Scientist: The target is a response regulatory domain-containing protein from a Marinimicrobia bacterium.

Target sequence: MSNIYLYTNDVELGTKLTDRLLQLDHSTKFLDSLAALADENSLVVVDLDDSEATPDTIKALKLKYPDLRLIGFMTQIQKQLRDDYRRSGCEMVYLRSALIKNPDSILLEDDRK

Starting nanobody, numbered sequentially: EVQLVESGGGLVQAGGSLRLSCAASGSISSIAIMGWYRQAPGKQRVVVASIFYGEKILYSNSVKGRFTISRDNAKNTVYLQMNSLKPEDTAVYYCWLFLRGRKSYWGQGTQVTVSS

Co-folded model of the target and the binder:
């Protein structure tokens, strides 16, 4: 059983992700703070527009929990910032509007092993 | 099976308040998500407030600080308290519930009209 955590204050995305993940029998929970994460073998979906989210915060989470899977989303893709997040430990960074249209995207495995 | 009946809509002046109610025919304690959507004329239906399992509540930026979603399990009722109403809040408001077992339910909608 894999747990999926959502770190976002975005009601539209949060509702669509939670709805779809529950349809697919995934356990989901919201995080009030990235620092509150204690599940080292989980998937965390991070709203990268949120003020707590920075490349340093992501890097620190990945250092603390090396097996943690991190996926981000942002309202507008800024190439340098997206690349910074990917180097810091986000395996994917999605455009918000694309993720709303296809929330199943967060379930894709990273196949660059 | 759940049936949803909305009430509390109407005409109100800008700055006024309304409380929408959504009475459910079954227990709402098993609901994984409950929400209020609205659809303005010519626009898409959008979520304005949701309660998630574990009591997490989110609001759209356009209603934060003015609207409060809540529930009363004893009455099987979900509420939307709408304060400081603006003409841009004019819409048909829909209650929406998502139950464990992958079923969602919509109310019939209630009109809210905010005059300037």
């Amino acid at each position: 059983m894999s747990n999926i955590y959502l770190y976002t204050n975005d009601v539209e995305l949060g509702t669509k992700l939670t709805d779809r993940l529950l349809q697919l029998d995934h356990s989901t929970k919201f995080l009030d703070s990235l620092a509150a994460l204690a599940d080292e073998n989980s998937l965390v979906v991070v709203d990268l527009d949120d003020s707590e989210a920075t490349p340093d915060t992501i890097k620190a989470l990945k250092l603390k929990y090396p097996d943690l899977r991190l996926i981000g989303f942002m309202t507008q893709i800024q190439k340098q910032l997206r690349d910074d997040y990917r180097r810091s430990g986000c395996e994917m960074v999605y455009l918000r509007s694309a993720l709303i249209k296809n929330p199943d995207s967060i379930l894709l495995e990273d196949d660059r092993k | 099976e759940v049936q949803l009946v909305e009430s509390g809509g109407g005409l109100v002046q800008a700055g006024g308040s309304l409380r929408l109610s959504c009475a459910a025919s079954g227990s709402i304690s098993s609901i994984a998500i409950m929400g209020w959507y609205r659809q303005a004329p010519g626009k898409q239906r959008v979520v304005v407030a949701s309660i998630f399992y574990g009591e997490k509540i989110l609001y759209s930026n356009s209603v934060k600080g003015r609207f409060t979603i809540s529930r009363d399990n004893a009455k099987n009722t979900v509420y939307l308290q709408m304060n400081s109403l603006k003409p841009e809040d004019t819409a048909v408001y829909y209650c929406w519930l998502f139950l464990r077992g992958r079923k969602s339910y919509w109310g019939q909608g209630t009109q809210v009209t905010v005059s300037s």

Colleague: The structures and effects we discuss come from a prediction model and may not reflect real binding.

Scientist: How does F to K at position 52 of the binder affect complex formation?

Colleague: It is predicted to be strongly disfavoured. In CDR2, F52 lies against the target's G14, T15, T18 and F30. With lysine no reliable pose emerges, probably because a flexible, charged chain poorly replaces that ring.

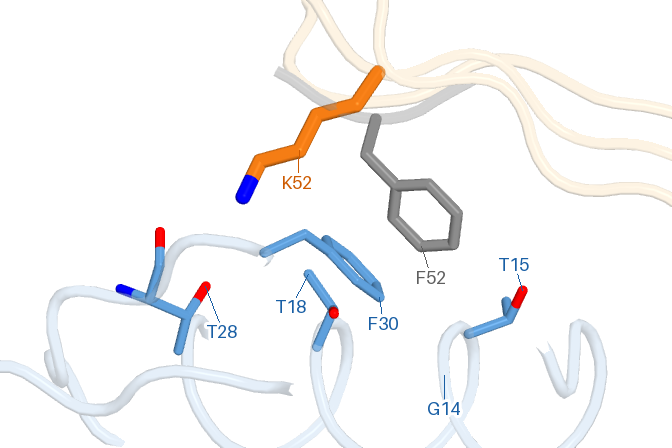
F to K at 52 on the earlier pose, near target G14, T15, T18 and F30, with the old side chain gray, the new orange and the target blue. Here and below, any dashes link polar atoms that lie close in one sampled model; a bond that most other predictions lack is treated as absent in the text.

Scientist: If the binder carries L to E at position 58, does binding get stronger?

Colleague: No, it is expected to weaken greatly. This CDR2 leucine contacts target N9, V11 and F30, and glutamate leaves the docking uncertain. A charge likely suits that largely greasy patch badly.

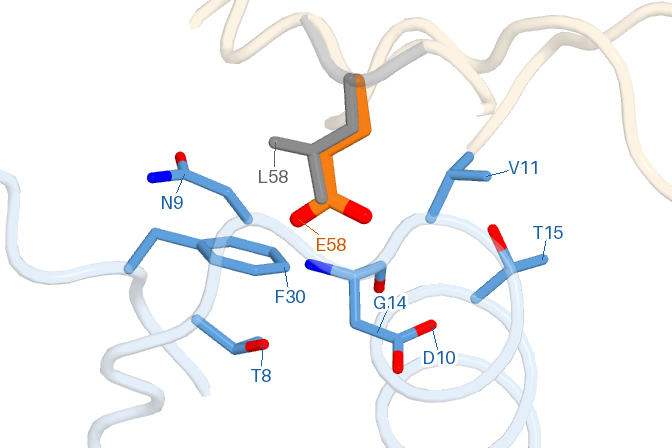
L to E at 58 on the earlier pose, near target N9, V11 and F30.

Scientist: Do S to D at position 50 and Y to W at position 59 favour binding?

Colleague: They heavily disfavour it in the model, with no dependable pose. In CDR2, S50 hydrogen-bonds to target T15, while Y59 only grazes target N9 and V11. Either substitution could be responsible.

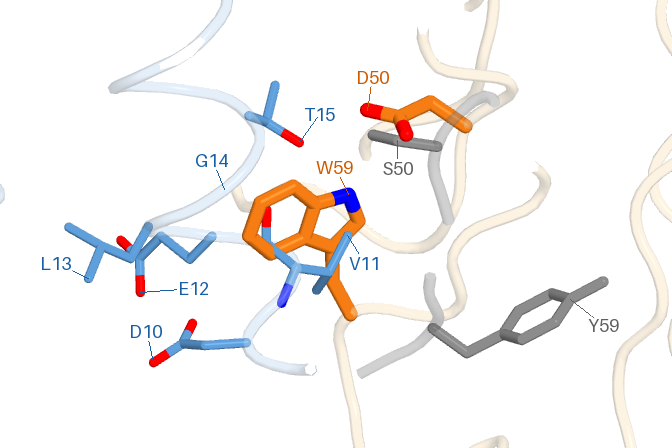
S to D at 50 and Y to W at 59 on the earlier pose, near target V11 and T15.

Scientist: Is F to Y at position 52 a gain or a loss?

Colleague: A large predicted loss. Tyrosine adds just a hydroxyl to the ring facing target G14, T15, T18 and F30, yet the complex becomes uncertain. The contacts don't explain why.

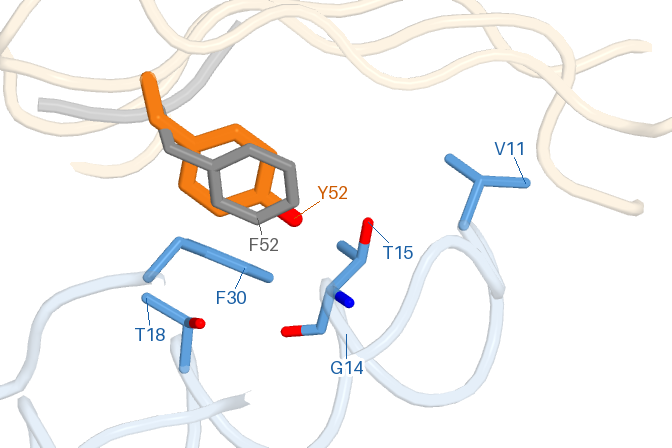
F to Y at 52 on the earlier pose, near target G14, T15 and F30.

Scientist: What does Y to F at position 53 do to binding strength?

Colleague: Predicted strength increases, making this the current lead. Y53 in CDR2 has no consistent contact, whereas F53 settles against target T18, L22, T28 and F30. Shedding the hydroxyl plausibly suits this fairly nonpolar surface, outweighing a lost hydrogen bond from binder R102 to the target's Q23 backbone.

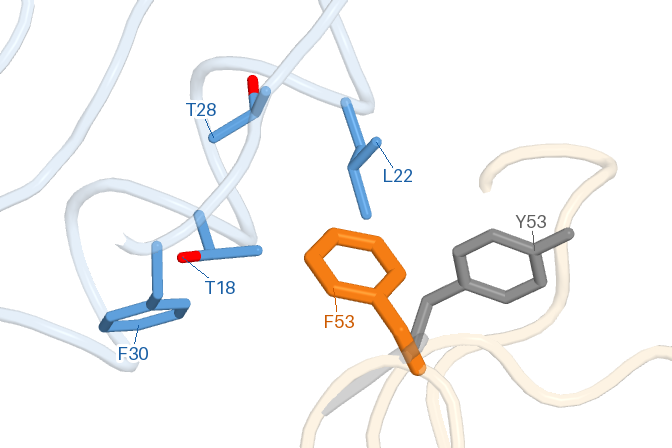
Y to F at 53, with target T18, L22, T28 and F30.

Scientist: With F to L at position 53 and Y to L at position 59, is it better than the current lead, worse or the same?

Colleague: Much worse, by prediction. L53 fails to hold the ring's contacts, while L59 skims the target as tyrosine does. Target G14 also trades binder F52 for L58, and binder R102 leaves target Q23. I suspect the missing ring at 53, though neither substitution is isolated.

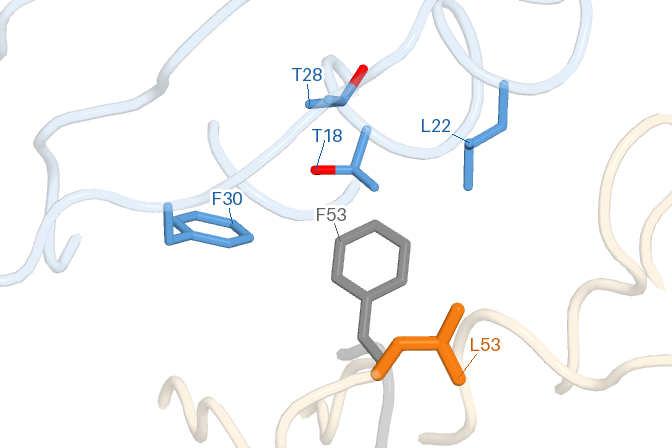
F to L at 53, with target T18, L22, T28 and F30.

Scientist: How does F to K at position 98 affect complex formation?

Colleague: It is predicted to be favoured, and this becomes the current lead. In CDR3, F98 touches target D19, L22 and Q23. Lysine keeps the first two and adds a salt bridge to D19. That charge pairing probably outweighs losing Q23 and the contact between binder F53 and target F30.

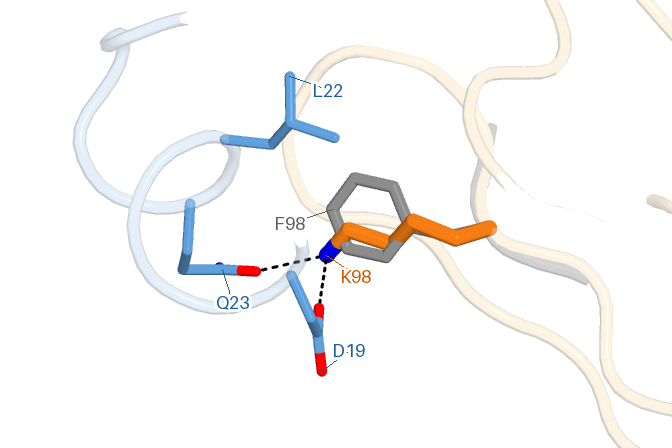
F to K at 98, with target D19, L22 and Q23.

Scientist: Would S to D at position 50, alone, strengthen binding?

Colleague: No, the model has it weakening sharply. The binder adopts a different pose, with D50 forming a salt bridge to target K64 in place of serine's hydrogen bond to target T15. The original site seems inhospitable to this charge.

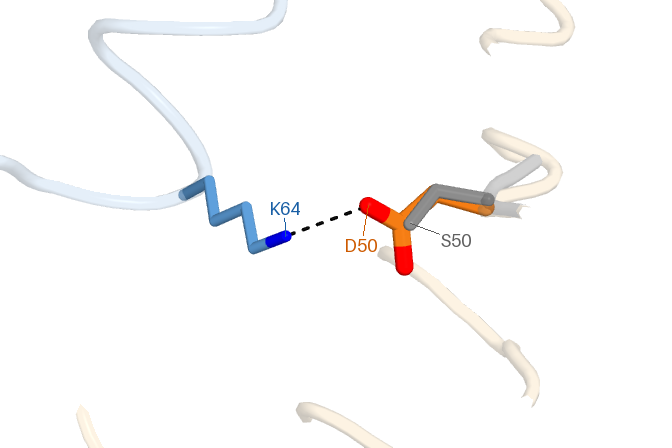
S to D at 50, with the old binder laid onto the new pose, near target K64.

Scientist: Does Y to P at position 59 favour binding or disfavour it?

Colleague: It strongly disfavours predicted binding, leaving no trustworthy pose. Y59 hardly reaches target N9 and V11, so proline may instead distort the backbone beside binder L58.

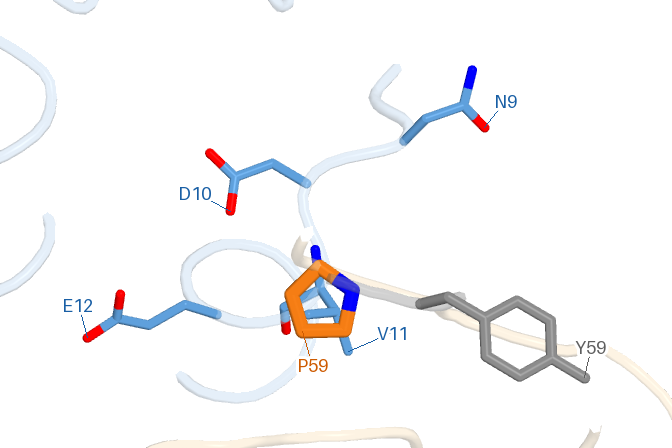
Y to P at 59 on the earlier pose, near target N9 and V11.

Scientist: Are A to N at position 32 and R to G at position 102 a gain or a loss?

Colleague: Seemingly a wash in the prediction, so the current lead stays. In CDR1, either residue at 32 touches target L22. In CDR3, neither residue at 102 holds a contact, so little is at stake.

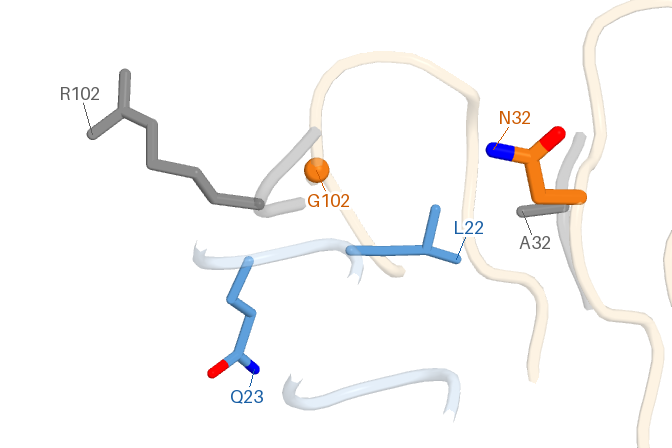
A to N at 32 and R to G at 102, with target L22 and Q23.

Scientist: What is the impact of L to F at position 58 with G to P at position 101?

Colleague: Computed binding strength falls steeply, and the docking becomes unreliable. A ring might crowd leucine's place against target N9, V11 and F30. Alternatively, proline might strain CDR3, where glycine just brushes target L22.

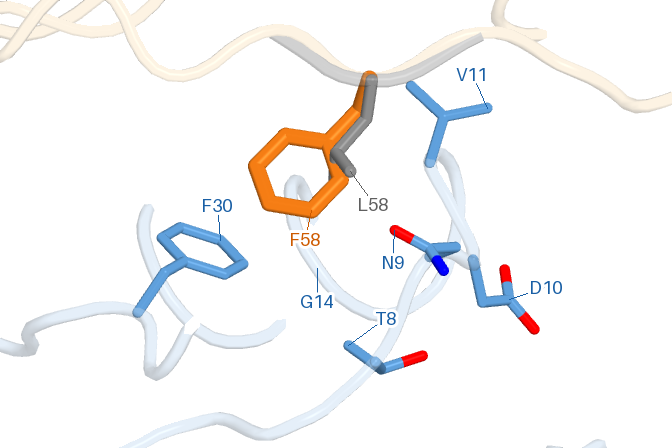
L to F at 58 on the earlier pose, near target N9, V11 and F30.

Scientist: How does I to A at position 31 with L to F at position 99 compare with the current lead?

Colleague: It is predicted to bind better, and both substitutions carry forward. Neither position, in CDR1 and CDR3 respectively, steadily touches the target before or after. Binder F53, however, picks up target T28 and F30. The pair may reshape the loops, but I can't credit either alone.

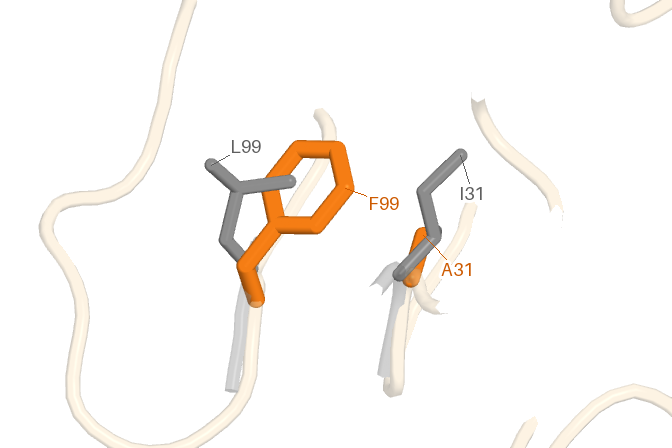
I to A at 31 and L to F at 99, with no target residue close enough to draw.

Scientist: On this current lead, how does F to Y at position 52 affect complex formation?

Colleague: It is predicted to be about unchanged, so F52 stays. Tyrosine keeps the ring's contacts and adds hydrogen bonds to target T15 and the backbone of target V11 and T15. These perhaps just repay the cost of burying a hydroxyl. Given its earlier large loss, tolerance apparently depends on the rest of the binder.

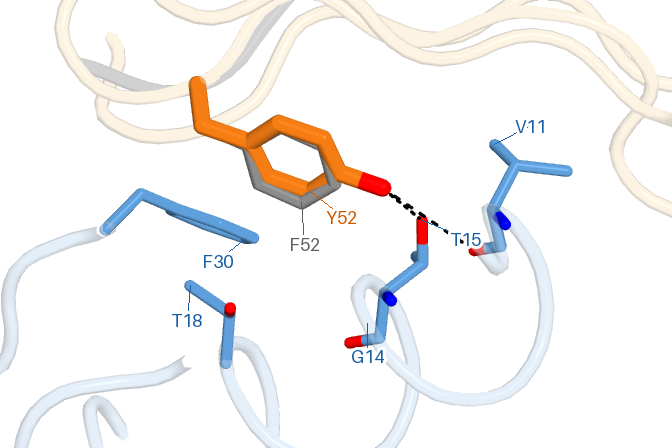
F to Y at 52, with target V11, G14, T15, T18 and F30.

Scientist: Would F to T at position 52 make binding stronger?

Colleague: No, far weaker in the model, with no convincing pose. Threonine is probably too small to span target G14, T15, T18 and F30 as the ring does.

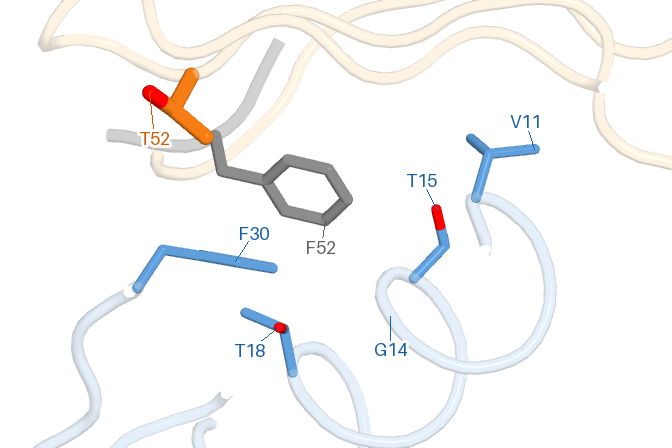
F to T at 52 on the earlier pose, near target G14, T15, T18 and F30.

Scientist: Do A to L at position 32 and S to W at position 50 favour binding?

Colleague: They are expected to disfavour it greatly, and the binder's placement becomes uncertain. Both enlarge small residues, one against target L22, the other hydrogen-bonded to target T15. Crowding is plausible, particularly from tryptophan, but their effects aren't separated.

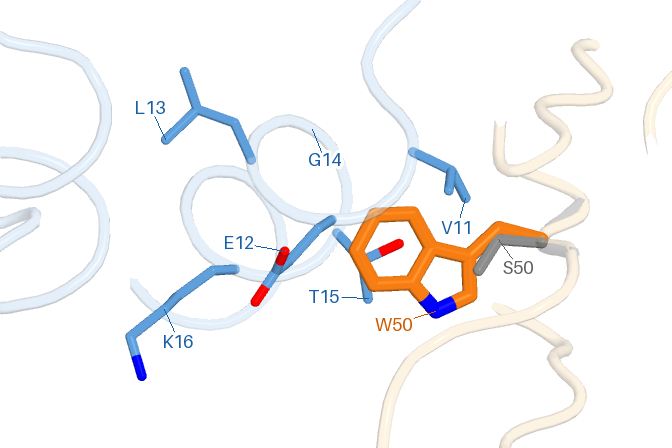
S to W at 50 on the earlier pose, near target V11, E12 and T15.

Scientist: Gain or loss for I to D at position 33 with F to L at position 52?

Colleague: A heavy predicted loss, without a credible pose. I33 in CDR1 rests on target T18, D19 and L22, so aspartate could repel D19. Leucine also removes the ring at 52, and either might suffice.

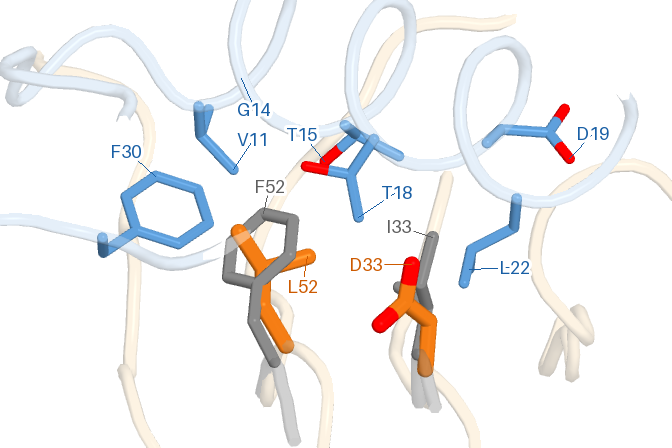
I to D at 33 and F to L at 52 on the earlier pose, near target T18, D19 and F30.

Scientist: What does L to Y at position 58 do to binding strength?

Colleague: Predicted strength drops sharply. Tyrosine touches target N9, V11 and F30 just as leucine does, so the contacts don't explain it. Leucine's shape may simply fit better.

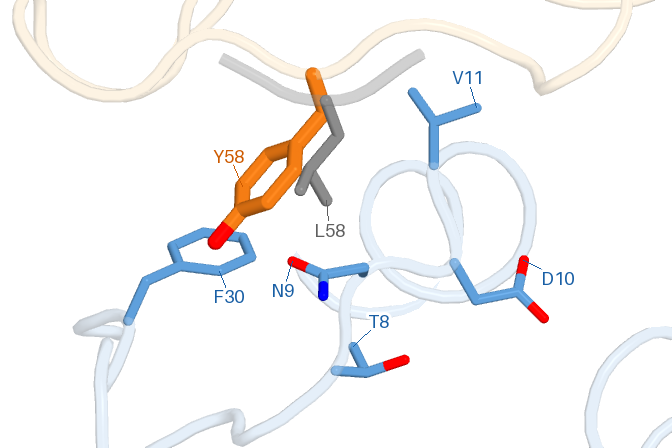
L to Y at 58, with target N9, V11 and F30.

Scientist: Which design comes out best overall?

Colleague: The one combining I to A at 31, Y to F at 53, F to K at 98 and L to F at 99. It is predicted to bind far better than the start, with a confidently modelled interface.

Its sequence is: EVQLVESGGGLVQAGGSLRLSCAASGSISSAAIMGWYRQAPGKQRVVVASIFFGEKILYSNSVKGRFTISRDNAKNTVYLQMNSLKPEDTAVYYCWLKFRGRKSYWGQGTQVTVSS

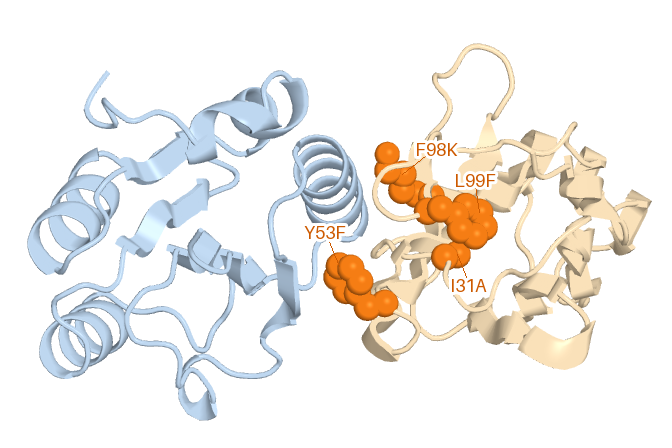
The whole final complex, target pale blue and binder pale orange, with side chains that differ from the start as orange spheres.

Scientist: So what does this target want from a binder?

Colleague: The predictions favour a nonpolar CDR2 face around the target's F30: phenylalanines at binder positions 52 and 53, and leucine at 58. Tyrosine at 52 is tolerated only in the later background. They also favour a small serine at 50, hydrogen-bonding to target T15, and lysine at 98, pairing with target D19.

Around these, binder I33 covers target T18, D19 and L22, framework V47 meets target V11 and E12, and K56 forms a salt bridge with target D32, though none is varied alone. Alanine at 31 with phenylalanine at 99 seems to help indirectly.

The predictions argue against losing the ring at 52, acids at 50 or 58, tyrosine at 58 and proline at 59. Bulk at 50, phenylalanine at 58, leucine at 53 and aspartate at 33 also look risky, but that evidence comes only from paired substitutions.